# Nanobody substitutions against the DNA ligase 4 BRCT domain

The target was the BRCT domain of DNA ligase 4 from Cryptococcus neoformans var. neoformans serotype D.

Target sequence: DEDRIFYHLAFYIDTAKNAAVNGLESSSPSFDTQERLVKVEKLLIENGGRVARSISDPKLTHIIMDDEDSRRYVELTRKTAMPKRKHIVTPKWVEDCVDEETLLDEDLYKP

Starting nanobody, numbered sequentially: QVQLQESGGGLVQPGGSLRLSCAASGSPISGGRPGWYRQAPGKQREQVATILRHGKTLYADSVKGRFTISRDNAKNTVYLQMNSLKPEDTAVYYCNARERMGYGAFPESWGQGTQVTVSS

Co-folded model of the target and the binder:
């Protein structure tokens, strides 16, 4: 377990479905964006990550969202600031972590 | 433990170029993911470039197309070629081969860095 890439990490993936369940503002993401986010959810689970049901999960560590939605970025930053700021990153971070077989610094993957 | 020493900074006009060097000792830099970071006065330190183990390079949006990170494993050295410099690139530049500690933590130890000043 502790050798798996995303061990001990909890993720909110900002698909249209998850956004609706969590009461986030409506958006019109492309089909390709939604498909990529769903694929990334599978990669996270397969590599030891826990997918959080709620953006209010107290153990949440990361938020995965589309790189072209600046309004959603502001909304998620605001709504997940407590108790501690979360890493908000694009799906590319997950894909690169899997390719590199290790957890990568989030800094260059911000939307 | 690896020790890193930055050099190559200086004063340059907008549009100019500089090449920064980062000499490593103690451990081979080829085993890590070396990167360059910068900190402007009053701002948070930010990562500007890194080399992944498989050779892929990543850049902050603000420097893409202008900066190139590279390494010379024989010299145990990492470079940052900075072209088309802008005043907003003014900062102290640091190299680091950061490896994650624990659950997403990184070491907080930094050297003195090398000053880059881009002044019109």

All structures and substitution effects described here were computed, not measured.

## A105G

A105G, in CDR3, came out behind the starting design in the prediction. The alanine had no consistent contact with the target, yet the glycine mutant could not be placed reliably. Lost contacts don't explain this, though glycine may have made the loop too flexible.

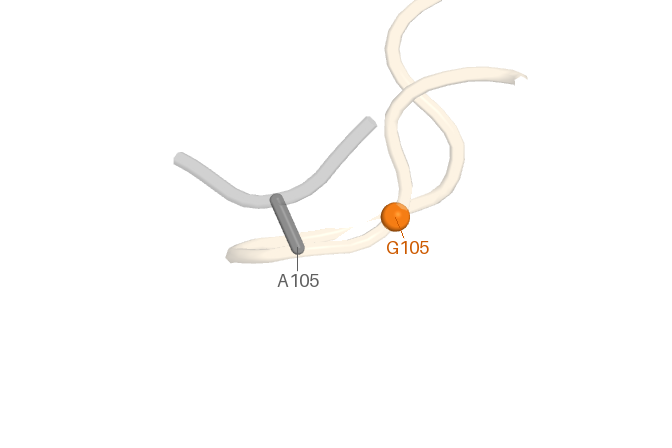
A105G overlaid on the earlier pose, with the old side chain gray, the new one orange and no target residue (blue in these close-ups) near enough to draw. Only one of the repeated predictions is pictured each time, with dashes for its possible hydrogen bonds; the text counts only contacts that most of the models share.

## R33V

R33V, in CDR1, was predicted to be strongly advantageous and became the baseline. Arginine had formed a salt bridge with target E100 and rested against L104, whereas valine packed against both. The pose shifted: binder Y37 gained a hydrogen bond to target D105, and binder R98 one to the L103 backbone, while binder L52 moved from L104 to D96. A compact hydrophobic residue apparently allowed a fit worth more than the salt bridge.

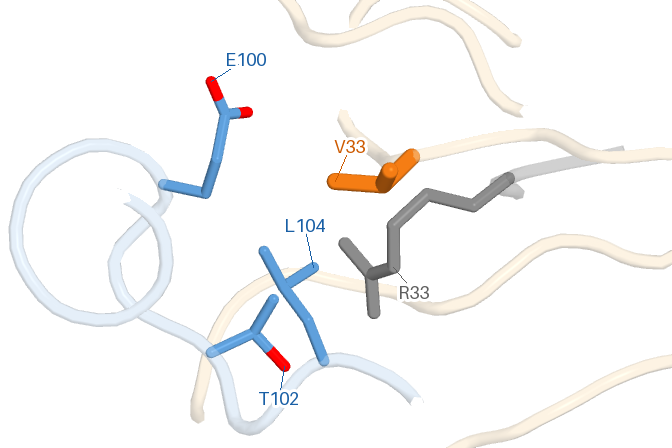
R33V with target E100, T102 and L104.

## V33I

V33I came out behind the baseline. Isoleucine still touched target L104 but no longer E100, and CDR3 lost backbone hydrogen bonds from binder E99 to target T102 and binder M101 to target E101. Even one extra carbon seemed to disturb the fit.

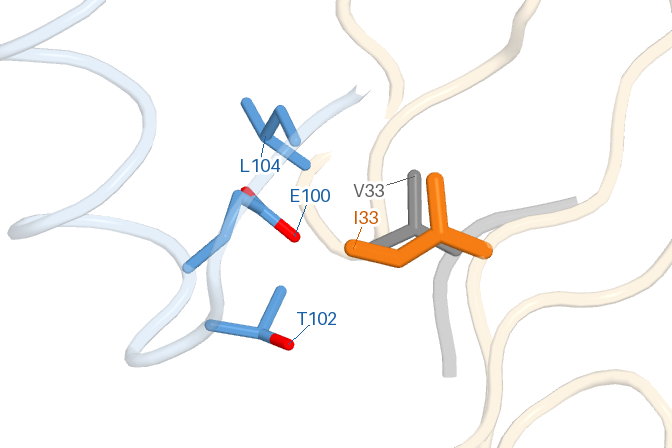
V33I with target E100, T102 and L104.

## L58E

L58E, in CDR2, was predicted to be severely damaging. Leucine had lain against target L108 and Y109, and the mutant had no dependable pose. A carboxylate probably suited this hydrophobic patch poorly.

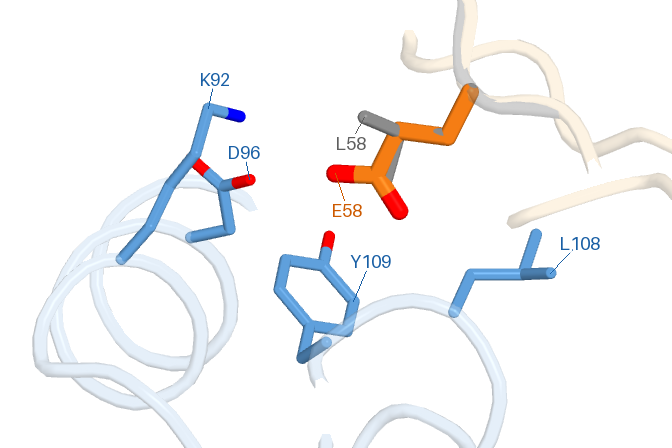
L58E overlaid on the earlier pose, with target K92, D96, L108 and Y109.

## R53Q

The prediction put R53Q, also in CDR2, behind the baseline. Glutamine preserved much of arginine's contact with target D99 and E100, but lost the salt bridge to E100 and the hydrogen bond to its backbone. Binder L58 also left target L108, and binder M101 lost its bond to target E101, so the cost could not be assigned to charge alone.

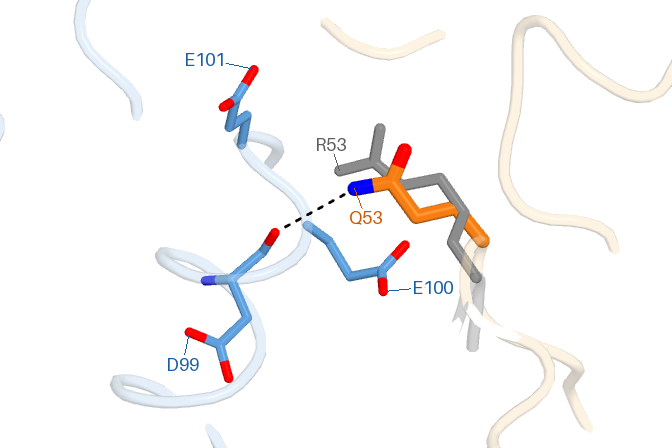
R53Q with target D99, E100 and E101.

## V33L

V33L fell far behind in the prediction. Where valine had packed against target E100 and L104, leucine only grazed them and T102, and the same CDR3 backbone bonds disappeared as with isoleucine. Hydrophobicity was evidently not enough: the site appeared to need valine's small size.

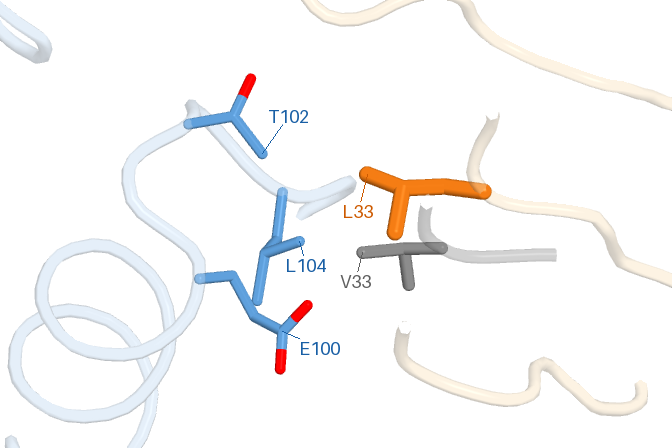
V33L with target E100, T102 and L104.

## T50F

T50F, in CDR2, was predicted to be very damaging. Threonine had only brushed target L108, while phenylalanine packed against L108 and Y109. However, binder L58 lost L108, V33 lost target E100, and binder M101 lost its backbone bond. The ring probably crowded out neighbours that already fitted well.

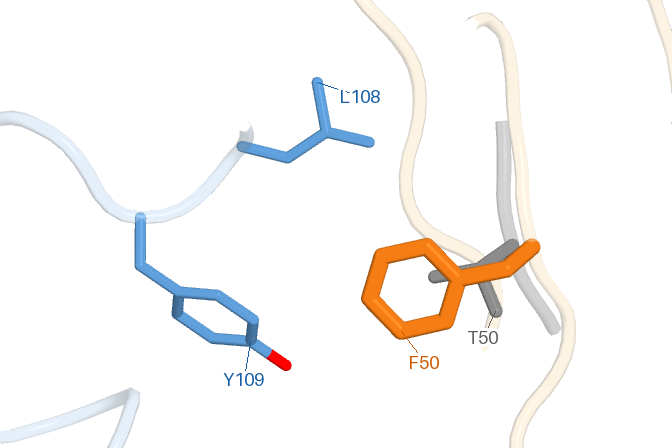
T50F with target L108 and Y109.

## L58F

L58F came out far behind the baseline. Leucine's packing on target L108 and Y109 gave way to an uncertain pose. Since phenylalanine is also hydrophobic, the patch seemed to select for shape too.

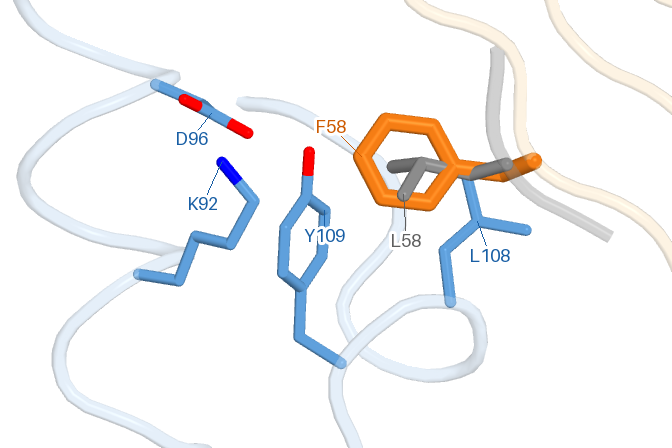
L58F with target K92, D96, L108 and Y109.

## L58R

L58R was likewise predicted to be severely damaging. No reliable pose emerged, despite the acidic target surface nearby. With both charges and an aromatic ring faring badly, leucine's aliphatic fit against target L108 and Y109 looked hard to replace.

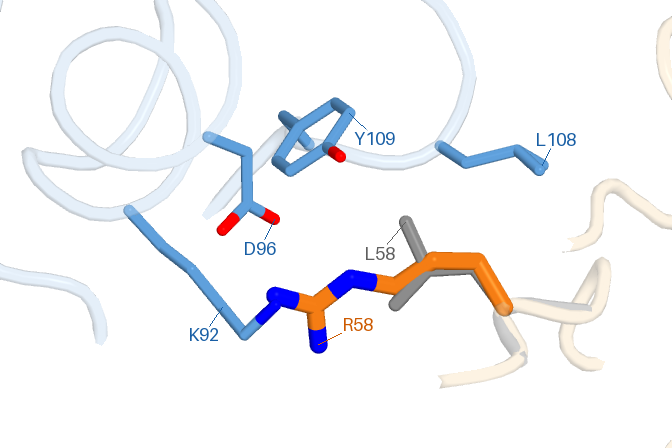
L58R overlaid on the earlier pose, with target K92, D96, L108 and Y109.

## F106H

F106H, in CDR3, came out ahead and joined R33V in the baseline. Phenylalanine had packed against target I5, T102 and L103, which histidine touched only lightly. Meanwhile, binder R98 gained packing on T102 and L103, and binder R100 on target E100. The smaller, more polar ring may have let those arginines settle closer.

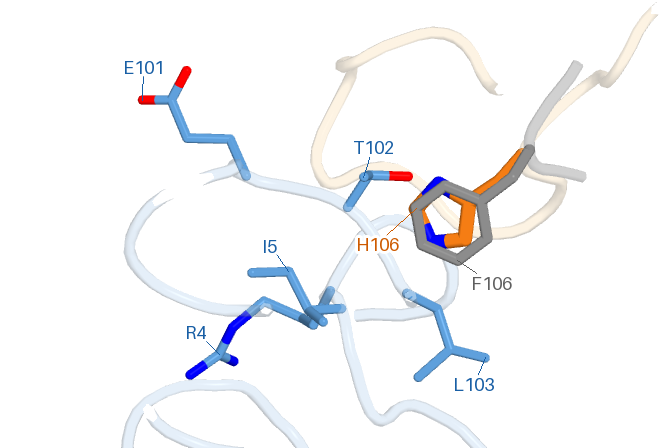
F106H with target R4, I5, E101, T102 and L103.

## Y103L

Y103L, in CDR3, was predicted to be tolerated, with no real change, and was not kept. Tyrosine had packed against target D3 and shared a backbone hydrogen bond with it, whereas leucine hardly reached it. That contact apparently contributed little.

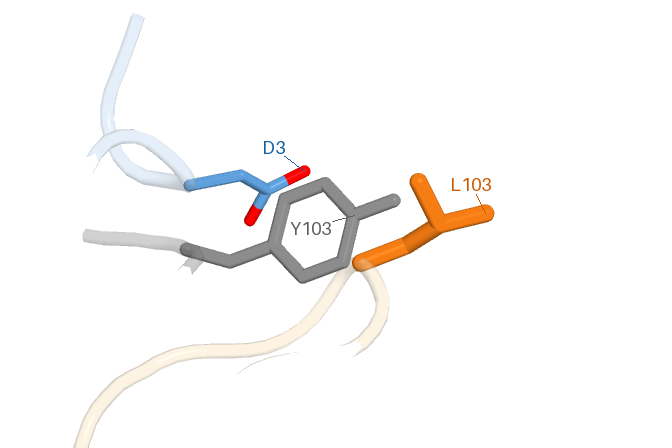
Y103L with target D3, the old binder overlaid on the new pose.

## R53S

R53S came out level with the baseline, so arginine stayed. Serine gave up the salt bridge to target E101 and the bond to the D99 backbone, but kept the backbone hydrogen bond to target E100 and added a side-chain one. Binder R98 traded packing on T102 and L103 for a salt bridge with D105, perhaps compensating. Positive charge at 53 thus seemed dispensable in this background.

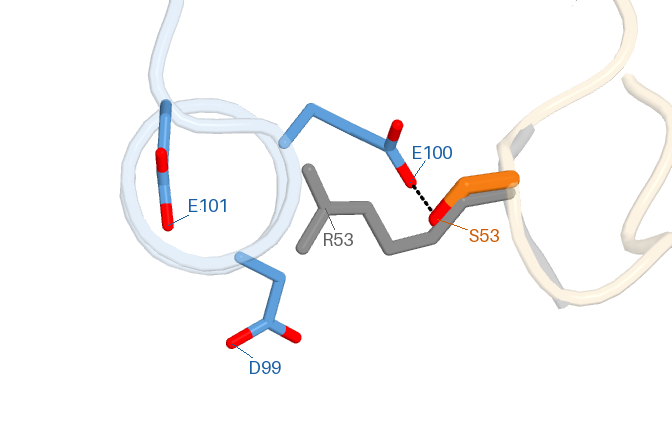
R53S with target D99, E100 and E101.

## R100N

R100N, in CDR3, was predicted to be damaging. Arginine had engaged target E100 through packing, a salt bridge and a hydrogen bond to its backbone. Asparagine merely skimmed target E101 and T102, and binder R53 lost its salt bridge as well. The short, neutral side chain probably lacked the reach and charge for this acidic stretch.

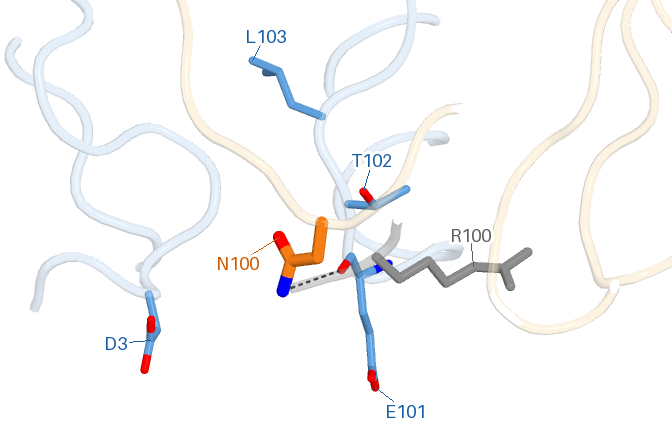
R100N with target D3, E101, T102 and L103, the old binder overlaid on the new pose.

## K56Q

K56Q, in CDR2, was predicted to be advantageous and was carried forward with R33V/F106H. Lysine had formed a salt bridge with target D96 but also sat against the positively charged target K92. Glutamine gave up the bridge and hydrogen-bonded to K92, while binder R53 and R98 gained packing on target D99 and D105, respectively. Turning a repulsion into a hydrogen bond plausibly outweighed the loss.

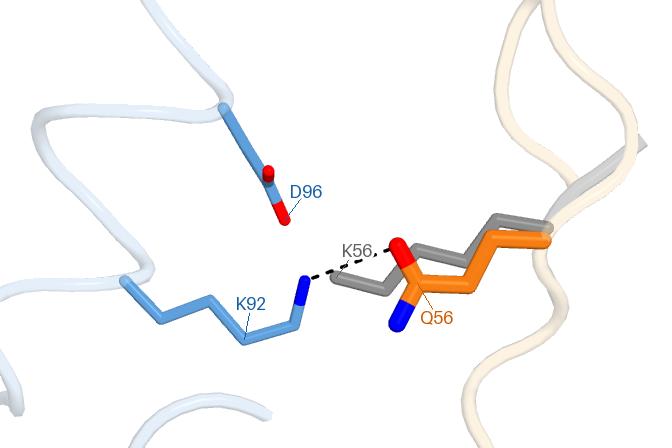
K56Q with target K92 and D96.

## T50Q

T50Q was tolerated in the prediction, but brought no gain and was not adopted. Like threonine, glutamine made only slight contact with target L108, and it also brushed L104. Binder Q47 and R98 lost some packing without evident cost. A flexible side chain may have avoided the crowding suspected with phenylalanine.

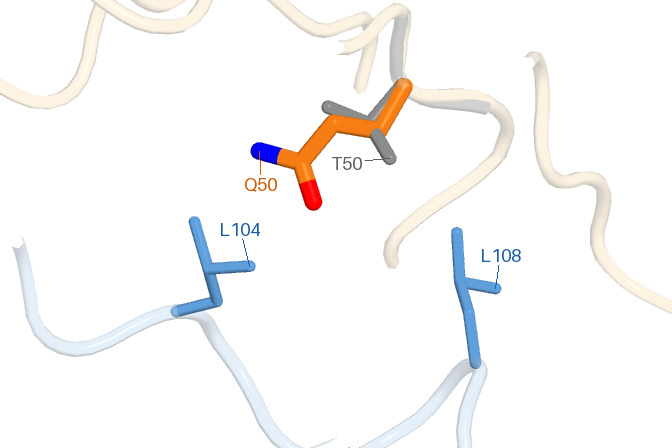
T50Q with target L104 and L108.

## Y103F

Y103F came out about even, leaving the baseline unchanged. Neither tyrosine nor phenylalanine held a lasting target contact in this background. As with leucine, the result suggested that this side chain mattered little.

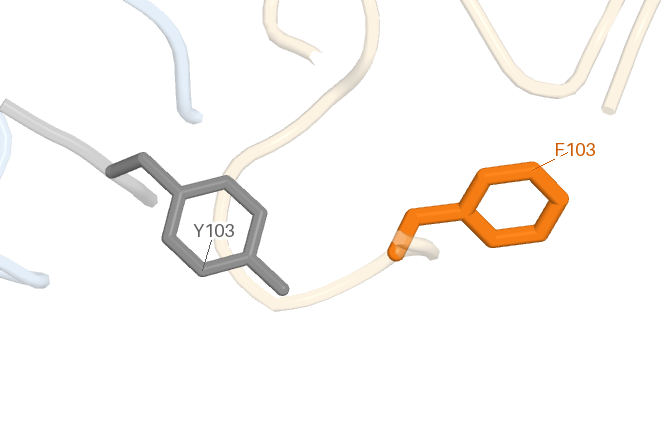
Y103F, the old binder overlaid on the new pose, with no target residue near enough to draw.

## R53E

R53E came out behind in the prediction. Glutamate retained the backbone hydrogen bond to target E100, but lost arginine's contacts with D99 and its salt bridge to E101, and brought a negative charge close to E100. Repulsion likely contributed, although the earlier serine and glutamine results suggested that side-chain fit mattered too.

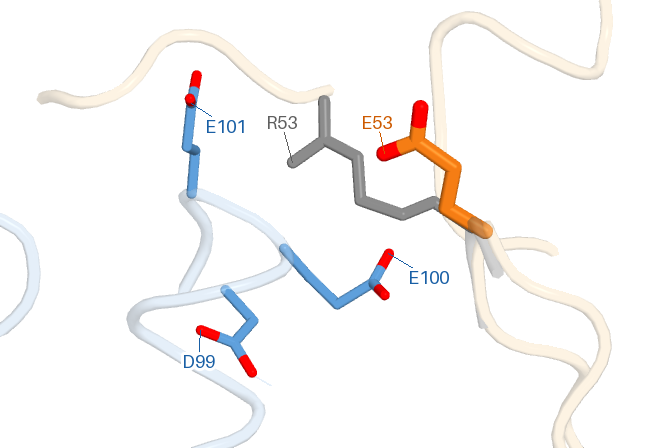
R53E with target D99, E100 and E101.

## What this target wants from a binder

The best design was R33V/K56Q/F106H, which came out far ahead of the start and had a confidently predicted interface.

Final sequence: QVQLQESGGGLVQPGGSLRLSCAASGSPISGGVPGWYRQAPGKQREQVATILRHGQTLYADSVKGRFTISRDNAKNTVYLQMNSLKPEDTAVYYCNARERMGYGAHPESWGQGTQVTVSS

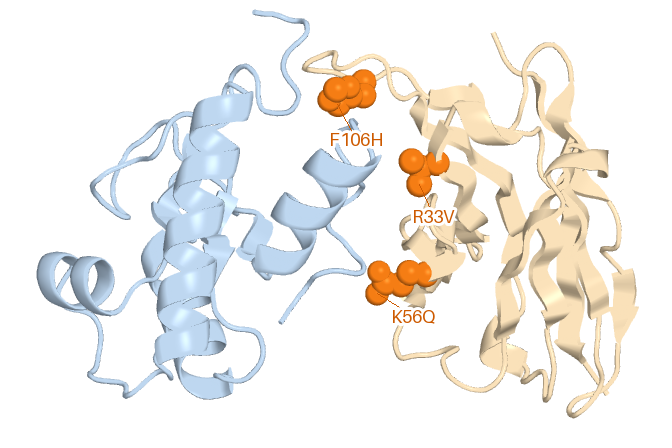
The final complex, with the target pale blue, the binder pale orange and the side chains that differ from the start as orange spheres.

The predictions favored closely fitting aliphatic residues at two binder positions: valine at 33, against target E100 and L104, and leucine at 58, against target L108 and Y109. Larger residues at 33 and charged or aromatic ones at 58 were unfavorable.

Along the target's acidic stretch, they favored arginine at binder 100, paired with target E100, and arginine or serine at 53 over glutamine or glutamate. Beside target K92, neutral glutamine at 56 was preferred to lysine. Histidine was preferred to phenylalanine at 106, despite making less contact itself.

Binder Y37, Q47, L52, R98 and E99 also carried the modelled interface, mainly against target D96, E100, T102 to D105 and L108, but were never varied. Position 103 accepted leucine or phenylalanine, and position 50 accepted glutamine. The predictions argued against a bulky ring at 50, glycine at 105, and adding or preserving a single contact at the expense of the surrounding fit.